# Side-chain swaps in an antibody Fv designed against a PemK/MazF family toxin

The target was a type II toxin-antitoxin system PemK/MazF family toxin from a candidate division KSB1 bacterium.

Target sequence: MRRGEIVLAVLPFTDLSEQKHRPALIVSSDSRIGDDVLVAFVTSYHGQVVFSTEVLLLDSDADFSQTRLKRSSVIKADKLFTIHKDLILGKIGTLSQHLMQQVDQCLRLALEL

Starting Fv, with heavy (HC) and light (LC) chains each numbered sequentially: VH: EVQLVESGGGLVQPGGSLRLSCAASGFTISDFLMSWVRQAPGKGLEWVSVIFLDGDTYYADSVKGRFTISRHNSKNTLYLQMNSLRAEDTAVYYCARLKTGGFVWGQGTTVTVSS VL: DIVMTQSPSFLSASVGDRVTITCRASQGLSYNLLAWYQQKPGKAPKLLIYAASNLASGVPSRFSGSGSGTEFTLTISSLQPEDFATYYCQQNADLPELTFGQGTKLEIK

Folding the sequences together gives this model.
């Protein structure tokens, strides 16, 4: 499990969609010791307002295909969860370095760093 | 290390009840997806029930309405309450925990439903 | 409900042989979420492969998985004496259901 990977995981709570597993982005440091990772929530984009703490991924973007997400999505850098690695069902894709830099900016904004 | 130890199996008459236990160690049971899987003699593996981190429970159609999965967090123990038992419920019952796209298993406990 | 069908149900092979076991799903498995297990008589199943192609920790490299969509394979590149067992595939793409194939028994020739 490495930073910038998109995984499918069983999260500790259910959102309004009632899906039992969710795509999530690993944002914890690769130097982290232990069996946990910090992940950011990934949701589908339906034309809703995208906040300054979020990154929009359009299915028309050049680096979308490497994510292997099914549709345009939003990475919510202000919705962070610590999960045990064993709750990850599998790696599904990766974020480009370019998109990961945008996520980094959103994380700093969300945490006022 | 992750360990799962099932107990409570035995011989029971059709229509009877039995409660299986799975003592977990090396992890907190409520932090993981937990499942019961059974295997009838000479047969394959059959998923029975699952409990999610948030406490939601689900059952295979063959046991729905008769079996109840639950957990006792302070005892770190998973349970399967089996009511209205039938001959076809005869199996080894395994406790299982999600581990990265698959499951890790206990050694199983044997349930025999016979007259 | 996703039905998992394994073939063959029974396989006889010699030490050193290359063995392939197939698992078919009645519909495509999202993100190839399929696991393979090995079970020896009187023992609990052991995870070999997850998400179709990922080797589980501590599993020998002679085991490999491949496939996508509805067709998946488990391959043992050079059969060892300890590999004689029953093998099961399991889908975990359609949570909460966690359905298994019927199994493939691998015996020594």
């Amino acid at each position: 499990m490495r930073r910038g990977e998109i995984v499918l995981a069983v999260l500790p709570f259910t959102d309004l969609s009632e899906q039992k597993h969710r795509p999530a982005l690993i944002v914890s440091s690769d130097s982290r010791i232990g069996d946990d990772v910090l992940v950011a929530f990934v949701t589908s984009y339906h034309g809703q307002v995208v906040f300054s703490t979020e990154v929009l991924l359009l299915d028309s973007d050049a680096d979308f295909s490497q994510t292997r997400l099914k549709r345009s999505s939003v990475i919510k850098a202000d919705k962070l969860f610590t999960i045990h690695k064993d709750l990850i069902l599998g790696k599904i894709g990766t974020l480009s370095q370019h998109l990961m830099q945008q996520v980094d900016q959103c994380l700093r904004l969300a945490l006022e760093l | 290390e992750v360990q799962l130890v099932e107990s409570g199996g035995g011989l029971v008459q059709p229509g009877g009840s039995l409660r299986l236990s799975c003592a977990a160690s090396g992890f907190t049971i409520s932090d993981f997806l937990m499942s019961w899987v059974r295997q009838a003699p000479g047969k394959g593996l059959e998923w029975v029930s699952v409990i999610f981190l948030d406490g939601d429970t689900y059952y295979a159609d063959s046991v729905k309405g008769r079996f109840t999965i639950s957990r006792h967090n302070s005892k770190n123990t998973l349970y399967l309450q089996m009511n209205s038992l039938r001959a076809e419920d005869t199996a080894v019952y395994y406790c299982a925990r999600l581990k990265t796209g698959g499951f890790v298993w206990g050694q199983g406990t044997t349930v025999t439903v016979s007259s | 409900d996703i039905v998992m069908t394994q073939s063959p149900s029974f396989l006889s092979a010699s030490v050193g042989d290359r063995v392939t076991i197939t698992c078919r799903a009645s519909q495509g498995l999202s993100y190839n979420l399929l696991a393979w297990y090995q079970q020896k008589p009187g023992k609990a199943p052991k995870l070999l492969i997850y998400a179709a192609s990922n080797l589980a920790s501590g599993v020998p490299s002679r085991f490999s998985g491949s496939g996508s969509g509805t067709e998946f394979t488990l391959t043992i590149s050079s059969l060892q004496p300890e590999d004689f067992a029953t093998y099961y595939c399991q889908q975990n793409a359609d949570l909460p259901e966690l359905t298994f194939g019927q199994g493939t028994k691998l015996e020594i020739k």

All structures and effects on binding were computational predictions, not measurements.

## 1. HC D56E

Relative to the starting design, HC D56E was not predicted to alter the association with the target. In CDR-H2, HC Asp56 formed a salt bridge with target Lys20, and glutamate kept it. The extra methylene apparently added nothing, and the starting design remained the current lead.

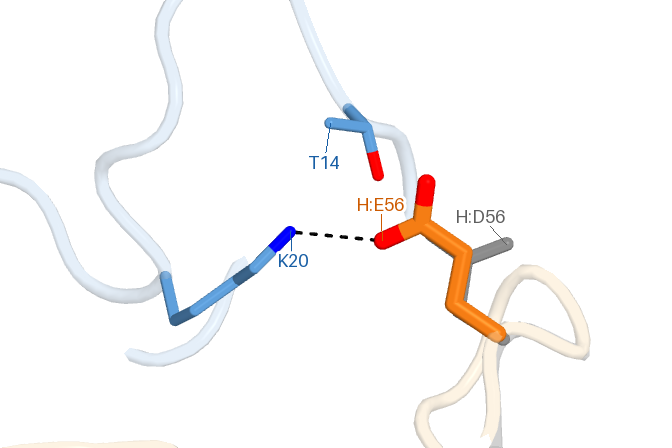
HC D56E beside target Thr14 and Lys20, with the old side chain gray, the new one orange and target residues blue. In every panel, a dashed line is a polar contact in that particular model; the text goes by what most predictions agree on, which may be fewer bonds.

## 2. LC S30L + LC N32Y

Carrying LC S30L + LC N32Y, the modelled complex appeared far less stable than that of the current lead. In CDR-L1, LC Ser30 had only grazed target Lys70, and LC Asn32 had no lasting contact. The candidate could not be placed reliably on the target, so its contacts were unknown. Bulkier, more hydrophobic residues may have suited this loop poorly, but neither swap was tested alone. Both were discarded.

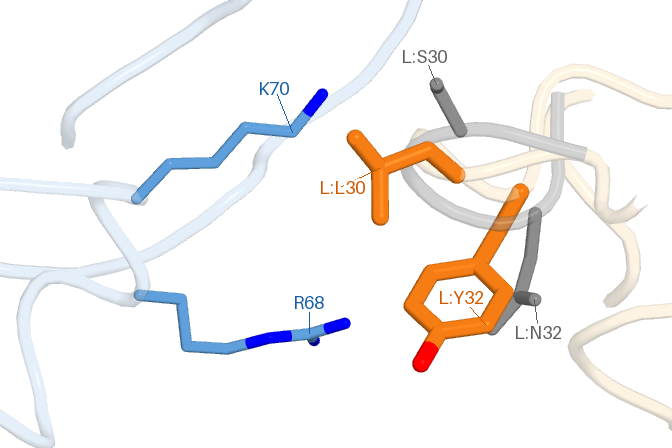
LC S30L + LC N32Y laid onto the earlier design's pose, beside target Arg68 and Lys70.

## 3. HC D31E + LC N92V

HC D31E + LC N92V appeared to improve predicted binding. HC residue 31 in CDR-H1 brushed target Leu87 both before and after, as LC residue 92 in CDR-L3 did target Leu89. Elsewhere, LC Tyr31 gained packing against target Arg68. The swapped residues' own contacts did not explain the gain, which may have been indirect. Both swaps were carried forward.

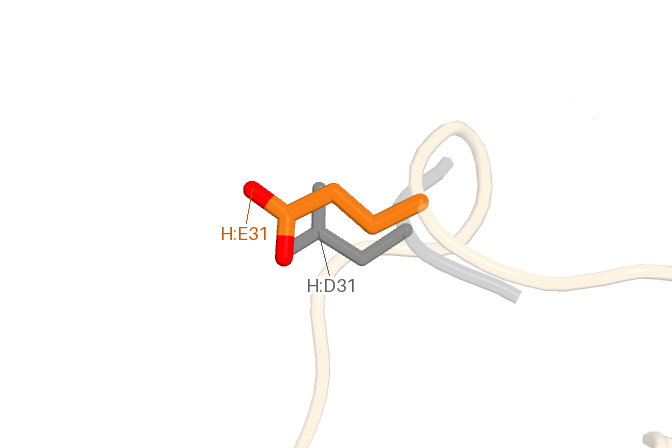
HC D31E, with no target residue close enough to be drawn.

## 4. HC L98M + LC N32D

Predicted affinity was improved by HC L98M + LC N32D. In CDR-H3, HC Met98 lay against target Val10, Leu87 and Leu89, as leucine had. LC Asp32 made slight contact with target Arg68, whereas asparagine had lacked a steady partner. Flexible methionine may have fitted the hydrophobic patch better, or aspartate may have complemented the nearby positive charge; the two effects could not be separated. Although HC Arg97 lost its packing against target Asp86, this candidate became the current lead.

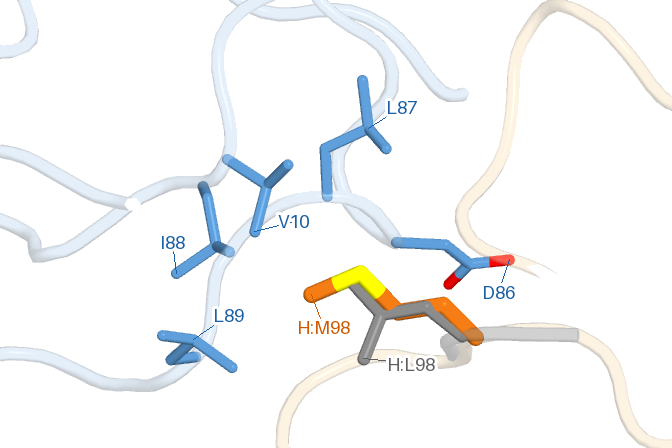
HC L98M with target Val10, Asp86, Leu87, Ile88 and Leu89.

## 5. LC P96K

Relative to the current lead, LC P96K strengthened the predicted association. Proline at this CDR-L3 position had made no stable contact. Lysine hydrogen-bonded to the backbone of target Glu18 and packed against target Glu18 and Lys20, so its reach and its ability to donate hydrogen bonds probably extended the interface.

HC Arg97 also regained its packing against target Asp86. In exchange, HC Phe52 lost its packing against target Val10, while target Lys20 lost packing from HC Asp56 and a hydrogen bond from HC Tyr58. The swap was retained.

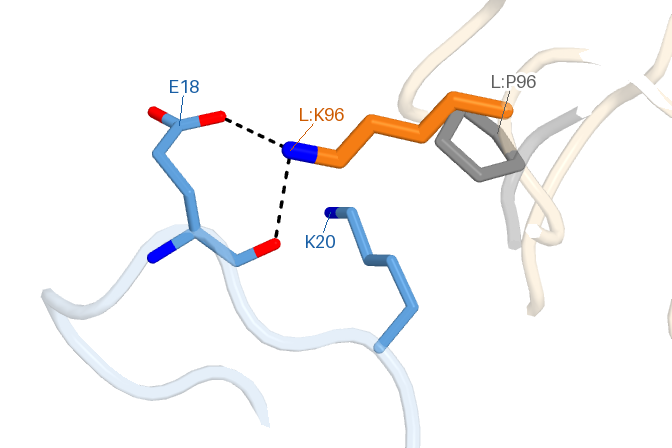
LC P96K beside target Glu18 and Lys20.

## 6. LC A93V + LC D94N

With LC A93V + LC D94N, the computed complex appeared about as stable as that of the current lead. LC residue 93 in CDR-L3 hydrogen-bonded to target His21 through its own backbone, which valine could do as well as alanine. LC residue 94 had no steady contact in either form. HC Asp56 recovered its packing against target Lys20 without evident benefit, and the pair was not adopted.

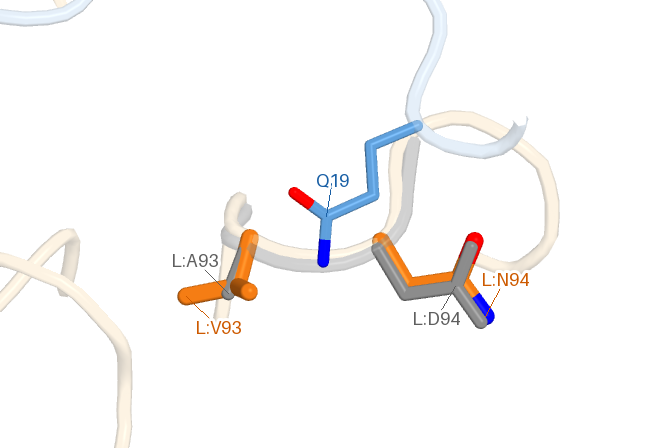
LC A93V + LC D94N near target Gln19.

## 7. LC A93V

LC A93V alone appeared to have no effect on predicted binding. The backbone hydrogen bond to target His21 again persisted, suggesting that the choice between these two small side chains mattered little. The current lead kept alanine.

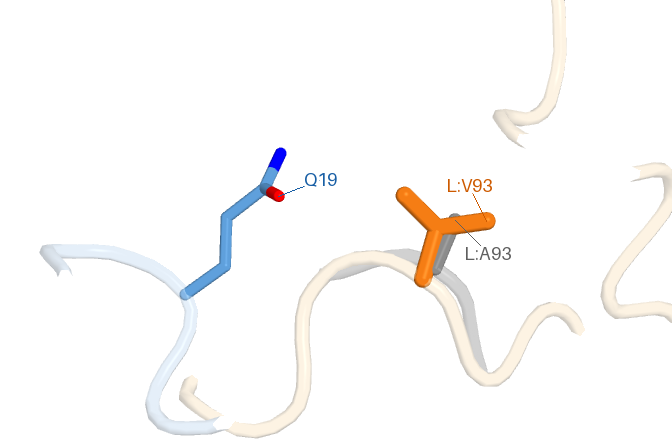
LC A93V near target Gln19.

## 8. HC T100S + LC S30D

Predicted affinity was essentially unaltered by HC T100S + LC S30D. In CDR-H3, HC Ser100 kept the backbone-to-backbone hydrogen bond with target Asp86 but lost threonine's other bonds, to that residue and to the backbone of target Lys85. HC Gly101 also lost its backbone bond with target Ile88. Meanwhile, LC Asp30 replaced serine's hydrogen bond to target Lys70 with a salt bridge. That charge pair may have offset the losses, or both swaps may have mattered little. Neither was kept.

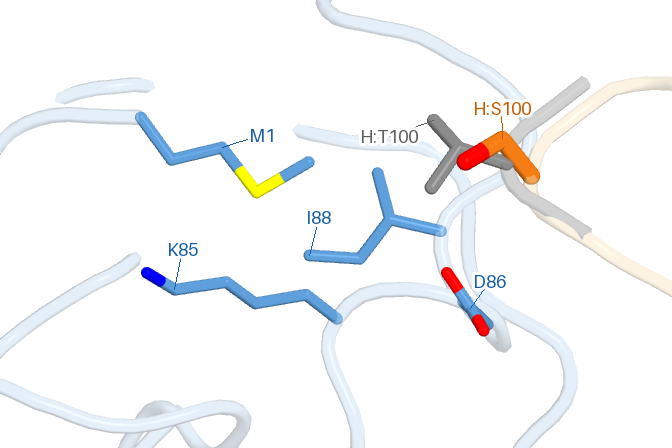
HC T100S with target Met1, Lys85, Asp86 and Ile88.

## 9. HC T100S + LC L95Y

Compared with the current lead, HC T100S + LC L95Y greatly weakened the predicted association. In CDR-L3, LC Leu95 had rested against target Lys20, His21 and Leu89, and tyrosine lost the last of these. HC Ser100 again kept only its backbone bond. HC Gly101 switched its backbone partner from target Ile88 to Leu89, while HC Leu53 and HC Tyr58 lost packing against target Pro12 and Lys20, respectively.

Since HC T100S had been tolerated in candidate 8, a poor fit of the larger aromatic ring seemed the likelier cause, although LC S30D might have masked a cost there. The pair was rejected.

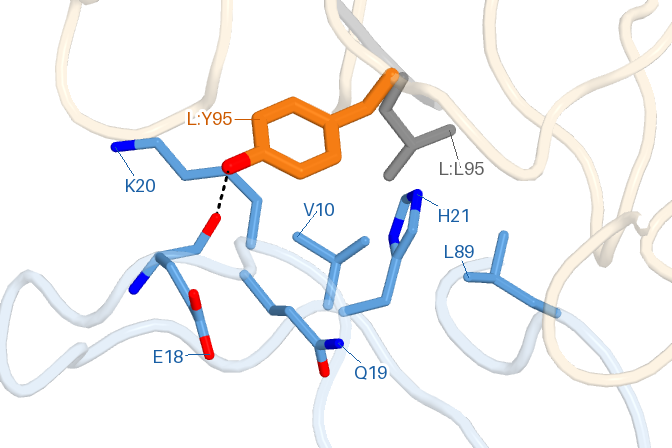
LC L95Y with target Val10, Glu18, Gln19, Lys20, His21 and Leu89.

## 10. LC Y31M

Carrying LC Y31M, the modelled complex appeared far less stable than that of the current lead. In CDR-L1, LC Tyr31 had packed against target Leu8, Arg68, Lys70 and Ile92 and hydrogen-bonded to the backbone of target Arg68. Methionine, lacking both the broad ring and the hydroxyl, retained only target Ile92.

The pose shifted, HC Met98 lost target Val10 and Leu87, and HC Thr100 lost its bond to target Lys85. The tyrosine therefore seemed to help position the whole Fv, and it stayed in the current lead.

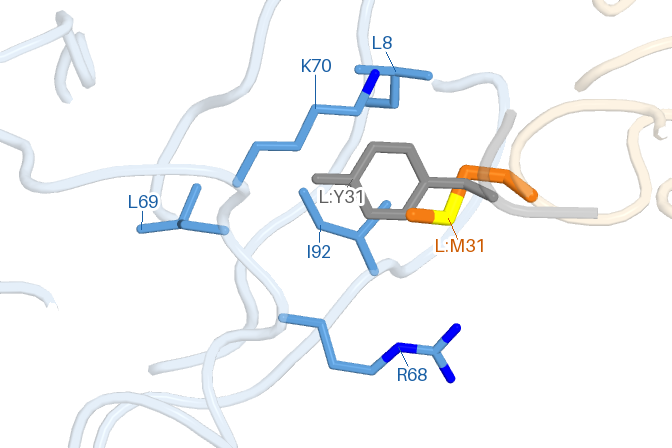
LC Y31M with target Leu8, Arg68, Leu69, Lys70 and Ile92.

## 11. HC D56E

HC D56E, now made in the current lead, appeared to leave predicted binding unchanged. Glutamate again preserved the salt bridge with target Lys20, although HC Asp54 lost its own bridge to that lysine. One acidic partner may have been enough. The swap was not adopted.

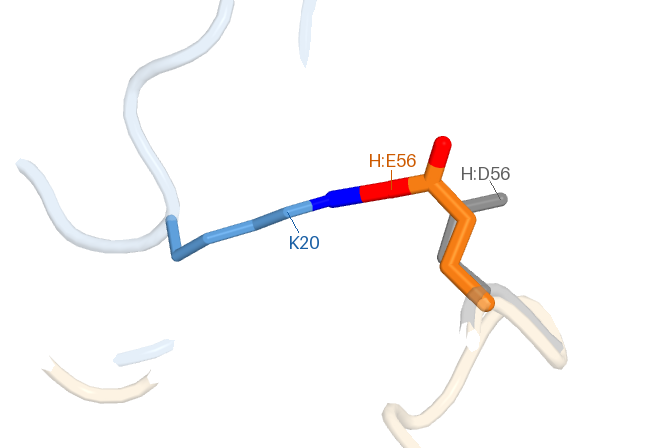
HC D56E beside target Lys20.

## 12. LC Y50D + LC K96L

Predicted affinity was compromised by LC Y50D + LC K96L. The framework residue LC Tyr50 had lightly touched target Leu89, whereas aspartate made no lasting contact. LC Leu96, whose side chain cannot hydrogen-bond, lost target Glu18 and only skimmed target Lys20, against which HC Asp56 packed once more. Losing the interactions gained in candidate 5 plausibly explained the decline, though LC Y50D may have contributed. Both swaps were dropped.

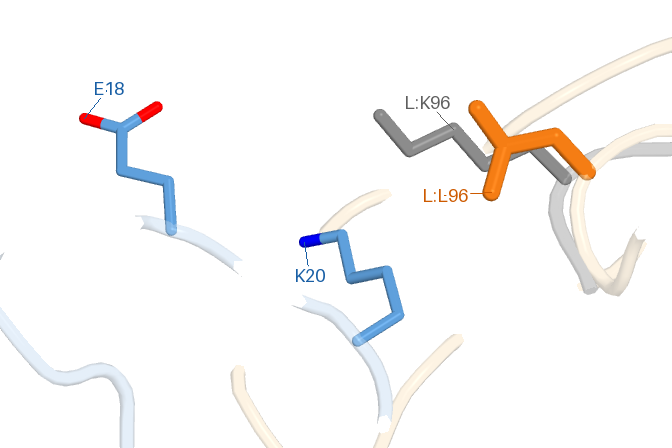
LC K96L beside target Glu18 and Lys20.

## 13. HC D54H + LC A51V

Relative to the current lead, HC D54H + LC A51V sharply weakened the predicted association. In CDR-H2, HC His54 traded aspartate's salt bridge with target Lys20 for packing against target Phe13. In CDR-L2, LC Val51 grazed target Leu89 and Gly90, as alanine had. HC Thr100 lost a hydrogen bond to target Asp86, HC Gly101 switched from target Ile88 to Leu89, and LC Leu33 gained target Leu8 and His21.

The same salt bridge had vanished harmlessly in candidate 11, so the wider rearrangement was the more plausible cause. Either swap could have produced it, and neither was kept.

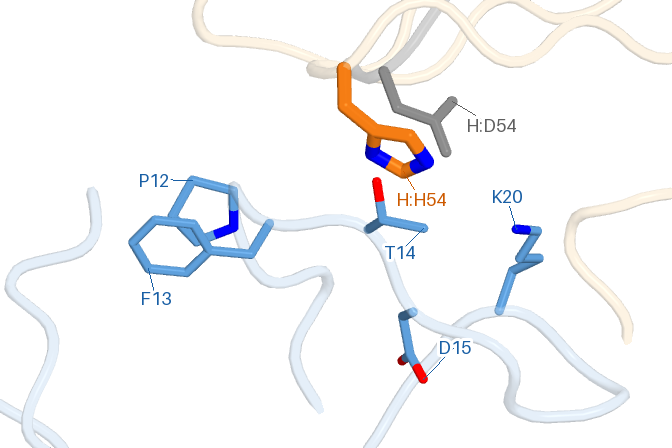
HC D54H with target Pro12, Phe13, Thr14, Asp15 and Lys20.

## 14. HC Y58E + HC R97L

With HC Y58E + HC R97L, the computed complex appeared much less stable than that of the current lead. In CDR-H2, HC Glu58 lost tyrosine's packing against target Lys20 and formed no salt bridge in its place. In CDR-H3, uncharged HC Leu97 lost arginine's salt bridge and packing with target Asp86. HC Met98 also parted from target Val10 and Leu87, and HC Thr100 lost its bond to target Lys85. Arginine may have helped seat this loop, but its share of the loss was not isolated. The pair was discarded.

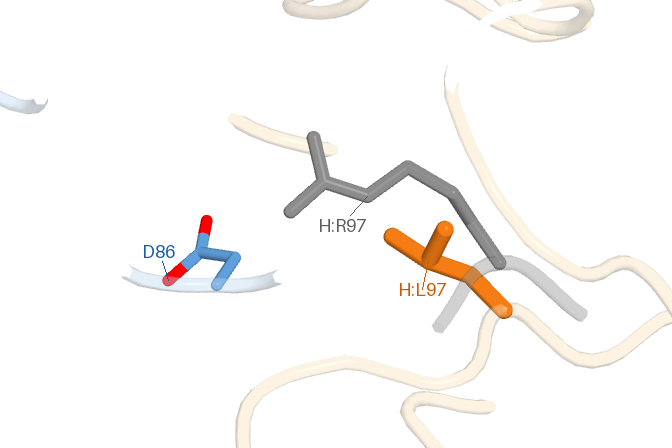
HC R97L beside target Asp86.

## 15. HC L53V + LC K96E

HC L53V + LC K96E appeared to impair predicted binding. In CDR-H2, the shorter HC Val53 kept target Pro12 but no longer reached target Leu87. LC Glu96 lost the contacts with target Glu18, which may have repelled it, and made only marginal contact with target Lys20 despite their opposite charges. HC Asp56 regained packing against that lysine. Either swap could have caused the decline, and the current lead was unchanged.

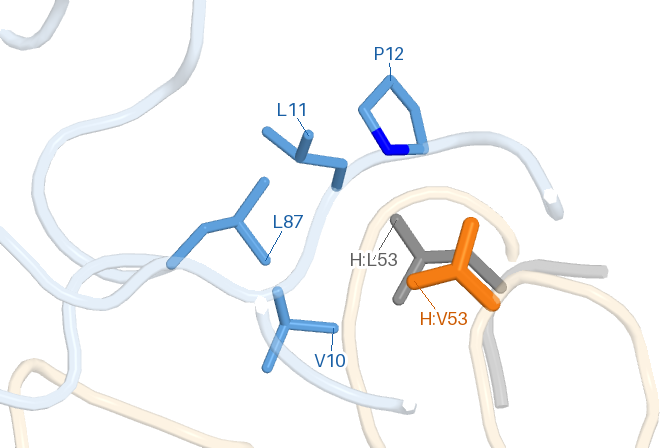
HC L53V with target Val10, Leu11, Pro12 and Leu87.

## The final design and the target's preferences

Candidate 5 was the best design overall. It carried HC D31E + HC L98M + LC N32D + LC N92V + LC P96K and was predicted to bind far better than the starting Fv, with a confidently modelled interface.

Final sequence: VH: EVQLVESGGGLVQPGGSLRLSCAASGFTISEFLMSWVRQAPGKGLEWVSVIFLDGDTYYADSVKGRFTISRHNSKNTLYLQMNSLRAEDTAVYYCARMKTGGFVWGQGTTVTVSS VL: DIVMTQSPSFLSASVGDRVTITCRASQGLSYDLLAWYQQKPGKAPKLLIYAASNLASGVPSRFSGSGSGTEFTLTISSLQPEDFATYYCQQVADLKELTFGQGTKLEIK

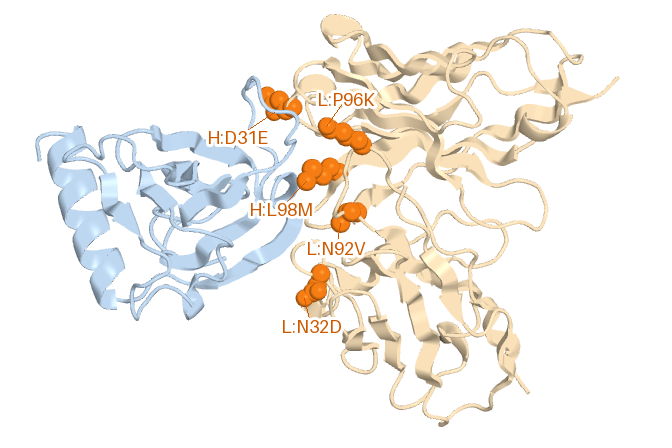
The final complex, with the target pale blue, the binder pale orange and side chains that differ from the start as orange spheres.

On the light chain, the predictions most clearly favored LC Tyr31, an aromatic hydrogen-bonding residue against target Leu8, Arg68, Lys70 and Ile92, and LC Lys96, a long donor reaching the backbone of target Glu18. Each was supported by a single swap.

Contacts and paired swaps suggested further preferences. Flexible or aliphatic hydrophobic residues (HC Met98, HC Leu53 and LC Leu95) covered target Val10, Pro12, Leu87 and Leu89. Target Asp86 was met by positively charged HC Arg97 and hydrogen-bonding HC Thr100, and target Lys20 by the ring of HC Tyr58 and at least one CDR-H2 acid.

Conservative swaps at HC 56, LC 93 and LC 94 made little predicted difference. The predictions disfavored methionine at LC 31 and, with the uncertainty of paired swaps, added bulk at LC 30, LC 32 or LC 95, leucine or glutamate at LC 96, and combinations that displaced CDR-H3 contacts while removing the charge of HC Asp54 or HC Arg97.